Q: A valine on a strand of this target, an mRNA interferase from Actinomycetes, meets both a strand and a helix of a minibinder. How should I read the effects of substitutions in that binder?

The target: MRARMPLSGIARSETESLMRRGDIHLVDLEPATGSEANKVRPAVIVSNNAANLSVESHGRGVVTVVPLTSNTSRVLTFQALLRAAESGLSRDSKAQCEQVRAVSLDRVLKRVGTVPRQRMAEIDTALRRHLAL

The starting binder: DDDEMEVRIDRKKLEPALRGMIRYLRRNPRISPAEFRAFLRKGRKIIRKKFKDPEKAEIAFDRFARKARRVAREAREAAERAQ

The two are predicted to dock like this:
């Protein structure tokens, strides 16, 4: 009889997933080539939770993210401002929805914050605007 | 760097040491949970030795641990298919 093997990093349901839409994770956005350093930045998970759970359960796949920057001097219509007090981050930031991208699961690192519901609605609007949806 | 949220991790410090550890996992699909925990502790020790900044070390270890779990899972699955 084979012992039941827990799947590393797998949550039991969408509400218990380690990667949820609206969560902020550190993400490795650029693979190093040769001797270059990796750049790690916070990003908002924007892929749907059924997809996120599937990626977690299989231990492989892609997650869709929107990177954040602390450069908030100008916030465009395809961007959304996030206050530090709301997000759990140490500084105000903006979500750069024009830089939405897929990343492999291995690039999605620890969770460092979350986007409140109202601000997530603003990110949704910025994404629709940028993507003409 | 003008973005205070960006962290740079120098892969040259990590890649040679960790590549051998990842290769070991591929070759040892029957690693026990206890042995895997010890493997991760060893990786953490190597990473902390190479990085003076604790935040960079924590991020680098998080990346290593996630890759190690995936590789171990894939190796186990491949061995089960081969019987």
């Amino acid at each position: 009889m084979r012992a039941r093997m827990p799947l590393s990093g797998i949550a039991r349901s969408e509400t218990e997933s380690l990667m949820r839409r609206g969560d902020i994770h550190l993400v490795d956005l650029e693979p190093a080539t040769g001797s270059e350093a990796n750049k790690v930045r916070p990003a908002v998970i924007v892929s749907n939770n059924a997809a996120n759970l599937s990626v977690e359960s299989h231990g492989r796949g892609v997650v869709t993210v929107v990177p954040l920057t602390s450069n908030t001097s100008r916030v465009l219509t395809f961007q959304a401002l996030l206050r530090a007090a709301e997000s759990g981050l140490s500084r105000d930031s903006k979500a750069q929805c024009e830089q939405v991208r897929a990343v492999s699961l291995d690039r999605v690192l620890k969770r460092v914050g979350t986007v409140p519901r109202q601000r997530m609605a603003e990110i949704d609007t910025a994404l629709r605007r940028h993507l003409a949806l | 760097d003008d973005d205070e949220m960006e962290v740079r991790i120098d892969r040259k410090k990590l890649e040679p040491a960790l590549r051998g550890m990842i290769r070991y996992l591929r070759r040892n699909p029957r690693i026990s949970p206890a042995e895997f925990r010890a493997f991760l502790r060893k990786g953490r020790k190597i990473i902390r030795k190479k990085f003076k900044d604790p935040e960079k070390a924590e991020i680098a270890f998080d990346r290593f641990a996630r890759k190690a779990r995936r590789v171990a899972r894939e190796a186990r699955e491949a061995a089960e298919r081969a019987q």

A: As predictions. All structures and effects on binding are computed, not measured. Each variant is compared with the running best, initially the starting binder.

Q: What about leucine in place of Glu4, with aspartate in place of Glu74? Loop residue Glu4 salt-bridges target Arg91, and its backbone hydrogen-bonds to target Ser70. Helical Glu74 has no lasting contact.

A: The pair is predicted to diminish binding, and no reliable pose emerges. Leucine cannot form that salt bridge, though either substitution could be responsible.

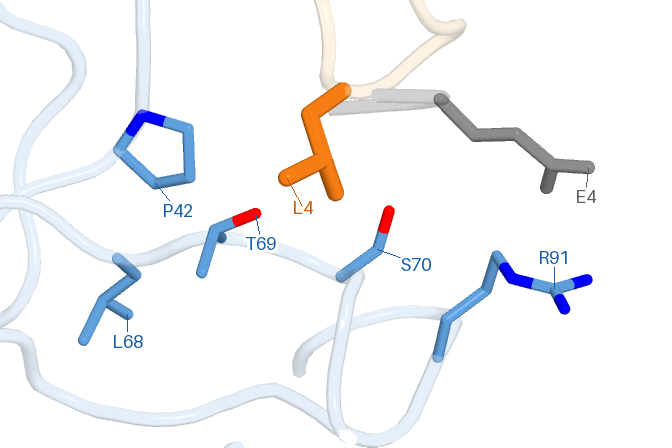
Leucine (orange) in place of Glu4 (gray), overlaid on the earlier design's pose, with target residues (blue) including Ser70 and Arg91. Throughout, dashed lines are the polar contacts of just the one model drawn; the description keeps to bonds found in a majority of the models.

Q: And tyrosine in place of Ile9, whose strand backbone pairs with target Asn38?

A: The modelled interaction gets weaker, with an uncertain pose. Isoleucine favors strands, and a bulky ring may fit this spot less well.

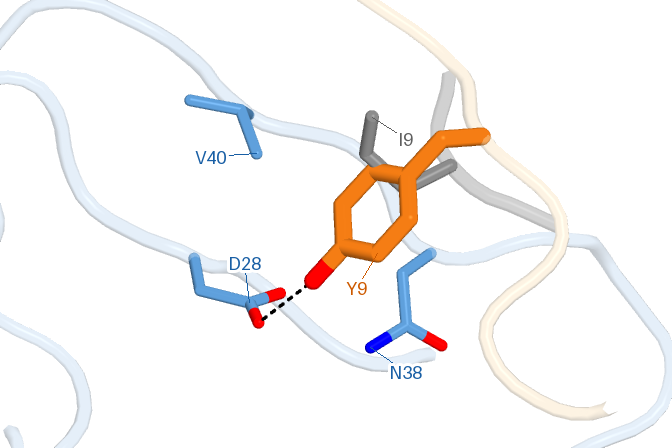
Tyrosine in place of Ile9, with target Asp28, Asn38 and Val40.

Q: Take valine in place of Ile9, plus glutamate in place of Asp2, a loop residue grazing target Ser70.

A: Together they are predicted to diminish binding, leaving no dependable pose. Position 9 may need isoleucine's particular shape, but the second substitution clouds that inference.

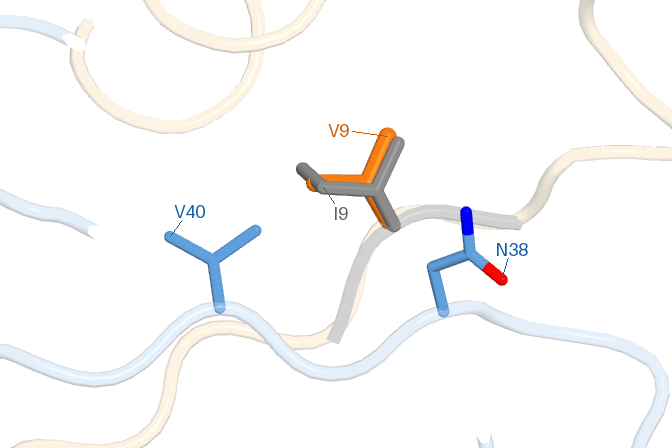
Valine in place of Ile9, with target Asn38 and Val40.

Q: What of tryptophan in place of Arg66? From the third helix, it lies against target Val108 and Leu109 and hydrogen-bonds to their backbone.

A: The modelled interaction weakens, and the binder's placement is unclear. A rigid ring probably cannot reproduce arginine's flexible reach to the backbone.

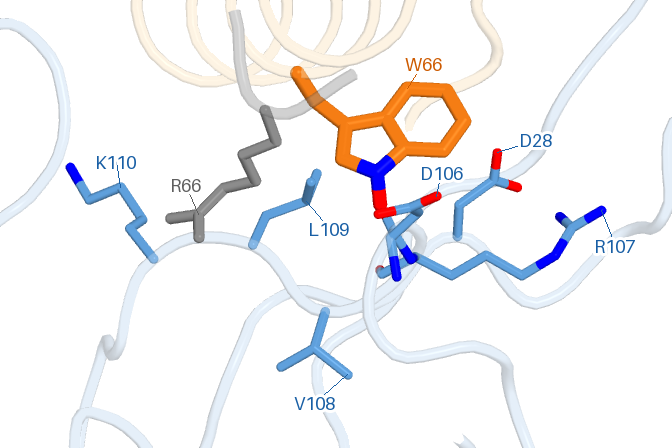
Tryptophan in place of Arg66, with target Val108 and Leu109.

Q: How about glutamate in place of Pro33, in the second helix, with no persistent target contact?

A: This is predicted to boost binding and becomes the running best. Glu33 rests on target Pro6. Binder Lys12 gains target Glu36 and binder Arg63 bridges to target Asp106, while binder Arg11 leaves target Ala32. The longer side chain plausibly helps by reaching the target's N-terminal loop.

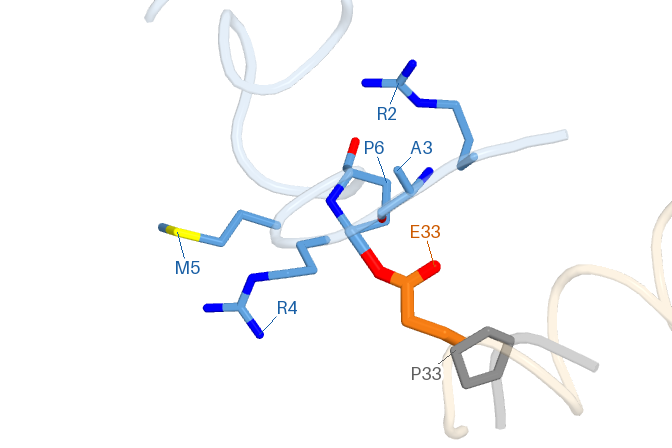
Glutamate in place of Pro33, with target Arg4, Met5 and Pro6.

Q: Next is asparagine in place of Arg8, a strand residue near the like charge of target Lys39.

A: Binding is predicted to diminish, and no trustworthy pose appears. The contacts don't explain this, since removing a repulsion should help.

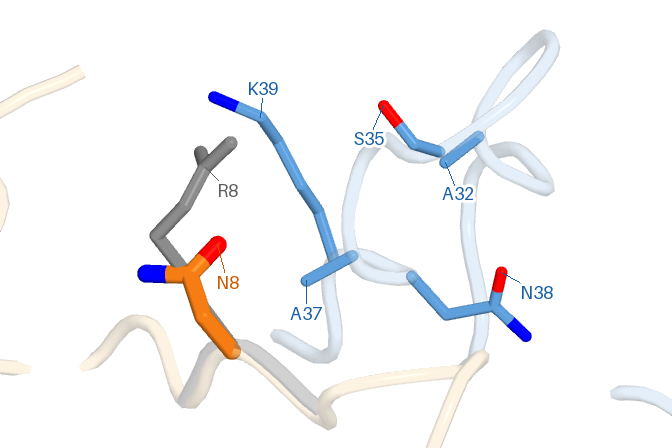
Asparagine in place of Arg8, with target Ala37 and Lys39.

Q: And proline in place of Arg73? This third-helix residue hydrogen-bonds to the backbone of target His58 and Gly59, near the positive target Arg60.

A: The modelled interaction gets weaker. Pro73 makes no lasting contact, binder Arg63 and Arg66 lose target Asp106, and Arg66 also leaves target Val108. Proline cannot donate hydrogen bonds and probably distorts the helix.

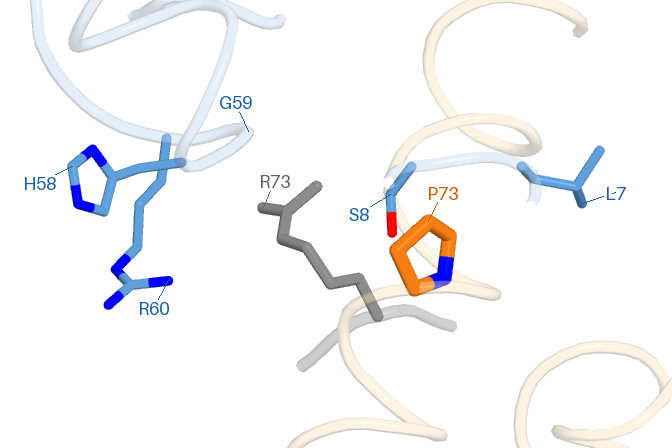
Proline in place of Arg73, with target His58, Gly59 and Arg60.

Q: What about aspartate in place of Glu33, which rests on target Pro6?

A: Predicted binding is essentially unchanged, so Glu33 stays. Asp33 meets target Ile10 instead, and binder Arg73 loses its bond to target His58. Either acid seems to serve, so the earlier gain may owe more to charge or removing proline than to length.

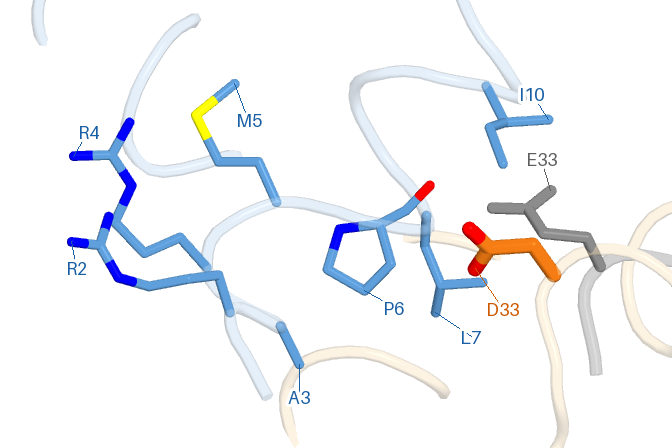
Aspartate in place of Glu33, with target Pro6 and Ile10.

Q: Consider threonine in place of Met5, with histidine in place of Lys12. The binder's loop methionine nestles among target Pro42, Ser70, Leu89, Arg91 and Ser93. Lys12, in the first helix, touches target Glu36.

A: The modelled interaction gets much weaker, with no credible pose. Threonine is probably too short to fill methionine's niche, though histidine may share the blame.

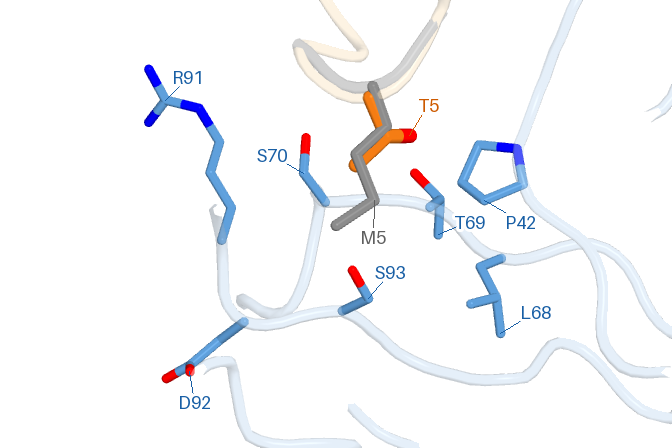
Threonine in place of binder Met5, with target Pro42, Ser70 and Ser93.

Q: And asparagine in place of Arg70, which salt-bridges target Asp106 from the third helix?

A: It is predicted to diminish binding. Asn70 only brushes target Gly59, and binder Arg63 and Arg66 also lose Asp106. That acid appears to need a long, positive partner here.

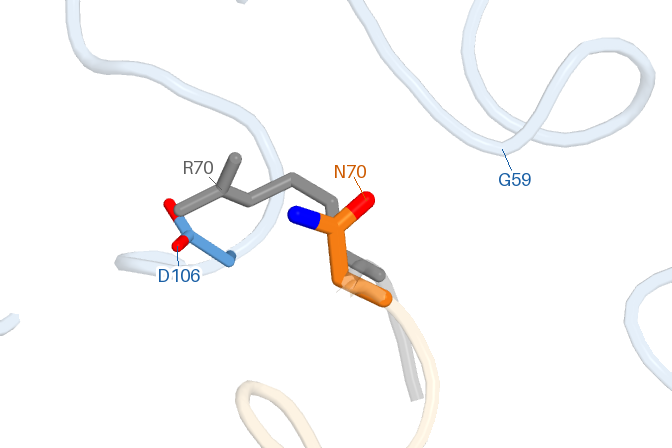
Asparagine in place of Arg70, with target Gly59 and Asp106.

Q: What about tyrosine in place of both Lys12 and Arg73? They touch target Glu36 and the target's His58–Gly59 backbone, respectively.

A: Predicted binding diminishes sharply, and the pose is unresolved. Rings may suit these polar contacts poorly, but the two effects cannot be separated.

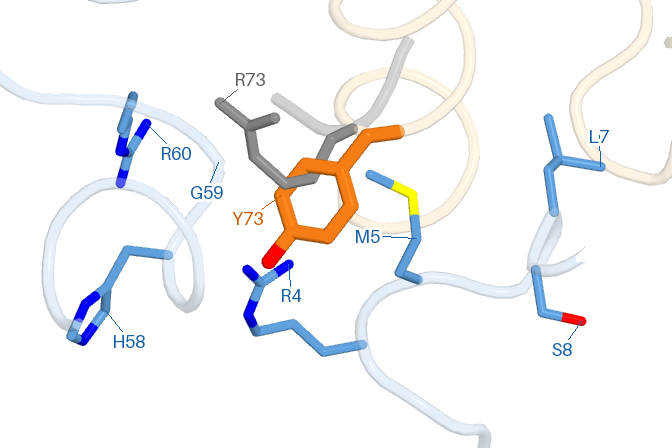
Tyrosine in place of Arg73, with target His58, Gly59 and Arg60.

Q: Then leucine in place of Glu6, with tryptophan in place of Arg70? Loop residue Glu6 lies against target Lys39 and Arg41, while Arg70 pairs with target Asp106.

A: The modelled interaction is far weaker, without a reliable pose. Each substitution removes a charge that complements the target, so both may contribute.

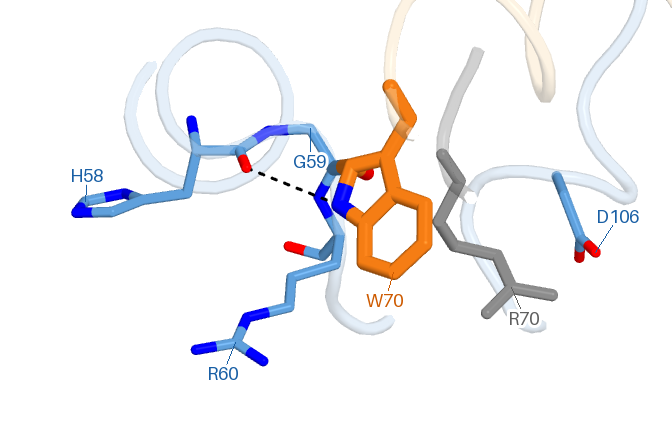
Tryptophan in place of Arg70, with target Gly59 and Asp106.

Q: How does isoleucine in place of Arg8, beside target Lys39, fare?

A: It is predicted to diminish binding greatly, leaving the pose in doubt. Both asparagine and strand-favoring isoleucine fall short, so arginine seems to supply something its contacts don't reveal.

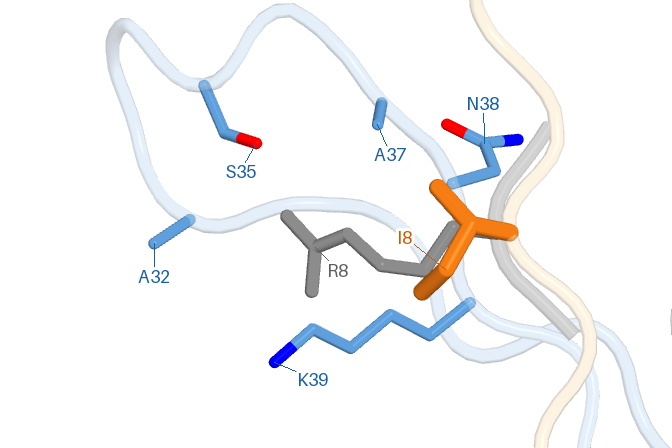
Isoleucine in place of Arg8, with target Ala37 and Lys39.

Q: And asparagine in place of Asp10, a strand residue skimming target Glu36 and Ala37?

A: The modelled interaction holds about level, so Asp10 stays. Asn10 skims the same residues, while binder Arg73 loses its bond to target His58. Charge seems unimportant at so light a contact.

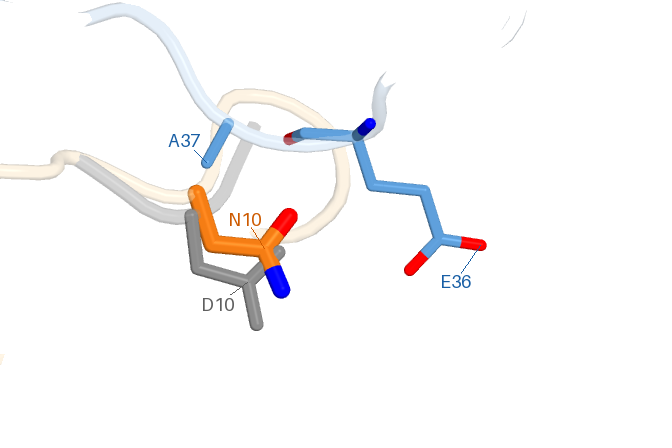
Asparagine in place of Asp10, with target Glu36 and Ala37.

Q: What about glutamate in place of Arg37, with isoleucine in place of Arg63? Arg37, in the second helix, has no regular contact. Arg63, in the third, salt-bridges target Asp28 and Asp106, touches target Leu109 and sits near target Arg107.

A: The pair is predicted to boost binding greatly and becomes the running best. Ile63 lies against Leu109, while Glu37 still makes no regular contact. Binder Lys67 now bridges to Asp106, and binder Glu33 gains target Leu7 and a hydrogen bond to the backbone of target Ser8. Binder Arg11, Lys12 and Arg73 lose contacts with target Asn38, Glu36 and His58, respectively.

Nonpolar packing and less repulsion from Arg107 may outweigh the lost salt bridges, but neither substitution can be credited alone.

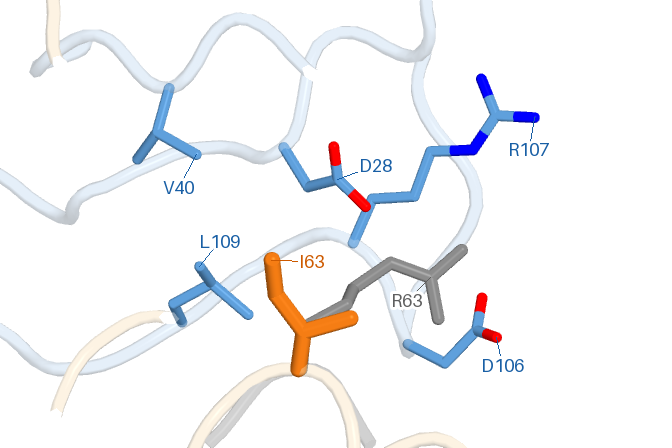
Isoleucine in place of Arg63, with target Asp28, Asp106, Arg107 and Leu109.

Q: And glutamate in place of Arg69, a third-helix residue grazing target Met5?

A: The modelled interaction gets stronger, and this substitution is kept. Glu69 still only grazes that methionine, so contacts don't explain the gain. Less positive charge near the target's arginine-rich N-terminus might help.

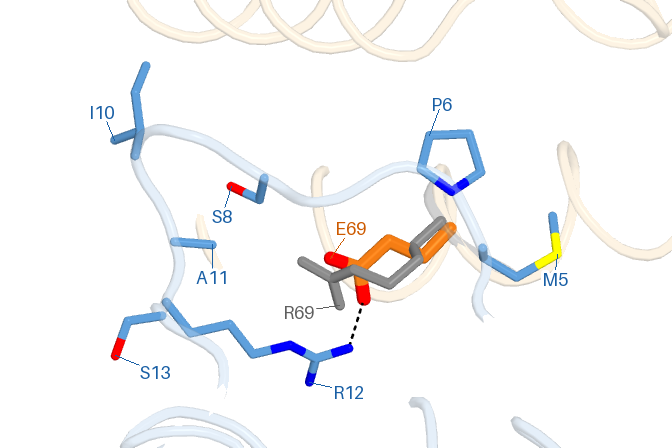
Glutamate in place of Arg69, with target Met5 and Arg12.

Q: Which design is best overall?

A: That last variant, carrying Glu33, Glu37, Ile63 and Glu69. It is predicted to bind far more strongly than the starting binder, with a confidently modelled interface.

Its sequence: DDDEMEVRIDRKKLEPALRGMIRYLRRNPRISEAEFEAFLRKGRKIIRKKFKDPEKAEIAFDIFARKAERVAREAREAAERAQ

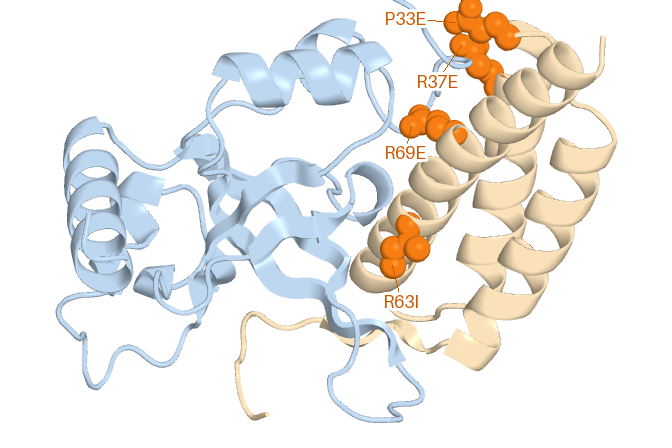
The final complex, with the target pale blue, the binder pale orange and side chains that differ from the start as orange spheres.

Q: What does this target want from a binder?

A: The predictions favor a strand whose Val7 and Ile9 pair with the backbone of target Val40 and Asn38, with arginine kept at position 8. Just before it, the binder's Met5 fills the niche by target Pro42, and acids at 4 and 6 face target Arg91, Lys39 and Arg41.

Along the third helix, they favor nonpolar Ile59 against target Leu26 and Val40, and Ile63 against target Leu109. Long, positive side chains at 66, 67 and 70 gather around target Asp106, while binder Arg73 meets target Gly59 and binder Glu77 pairs with target Arg60. Acids suit binder positions 33 and 69, near the target's N-terminal loop.

They disfavor aromatic rings at 9 and 66, proline at 73, and neutral replacements for Arg8 or Arg70. Shortening the binder's Met5 or removing the acids beside it also looks risky, though that evidence comes only from paired substitutions.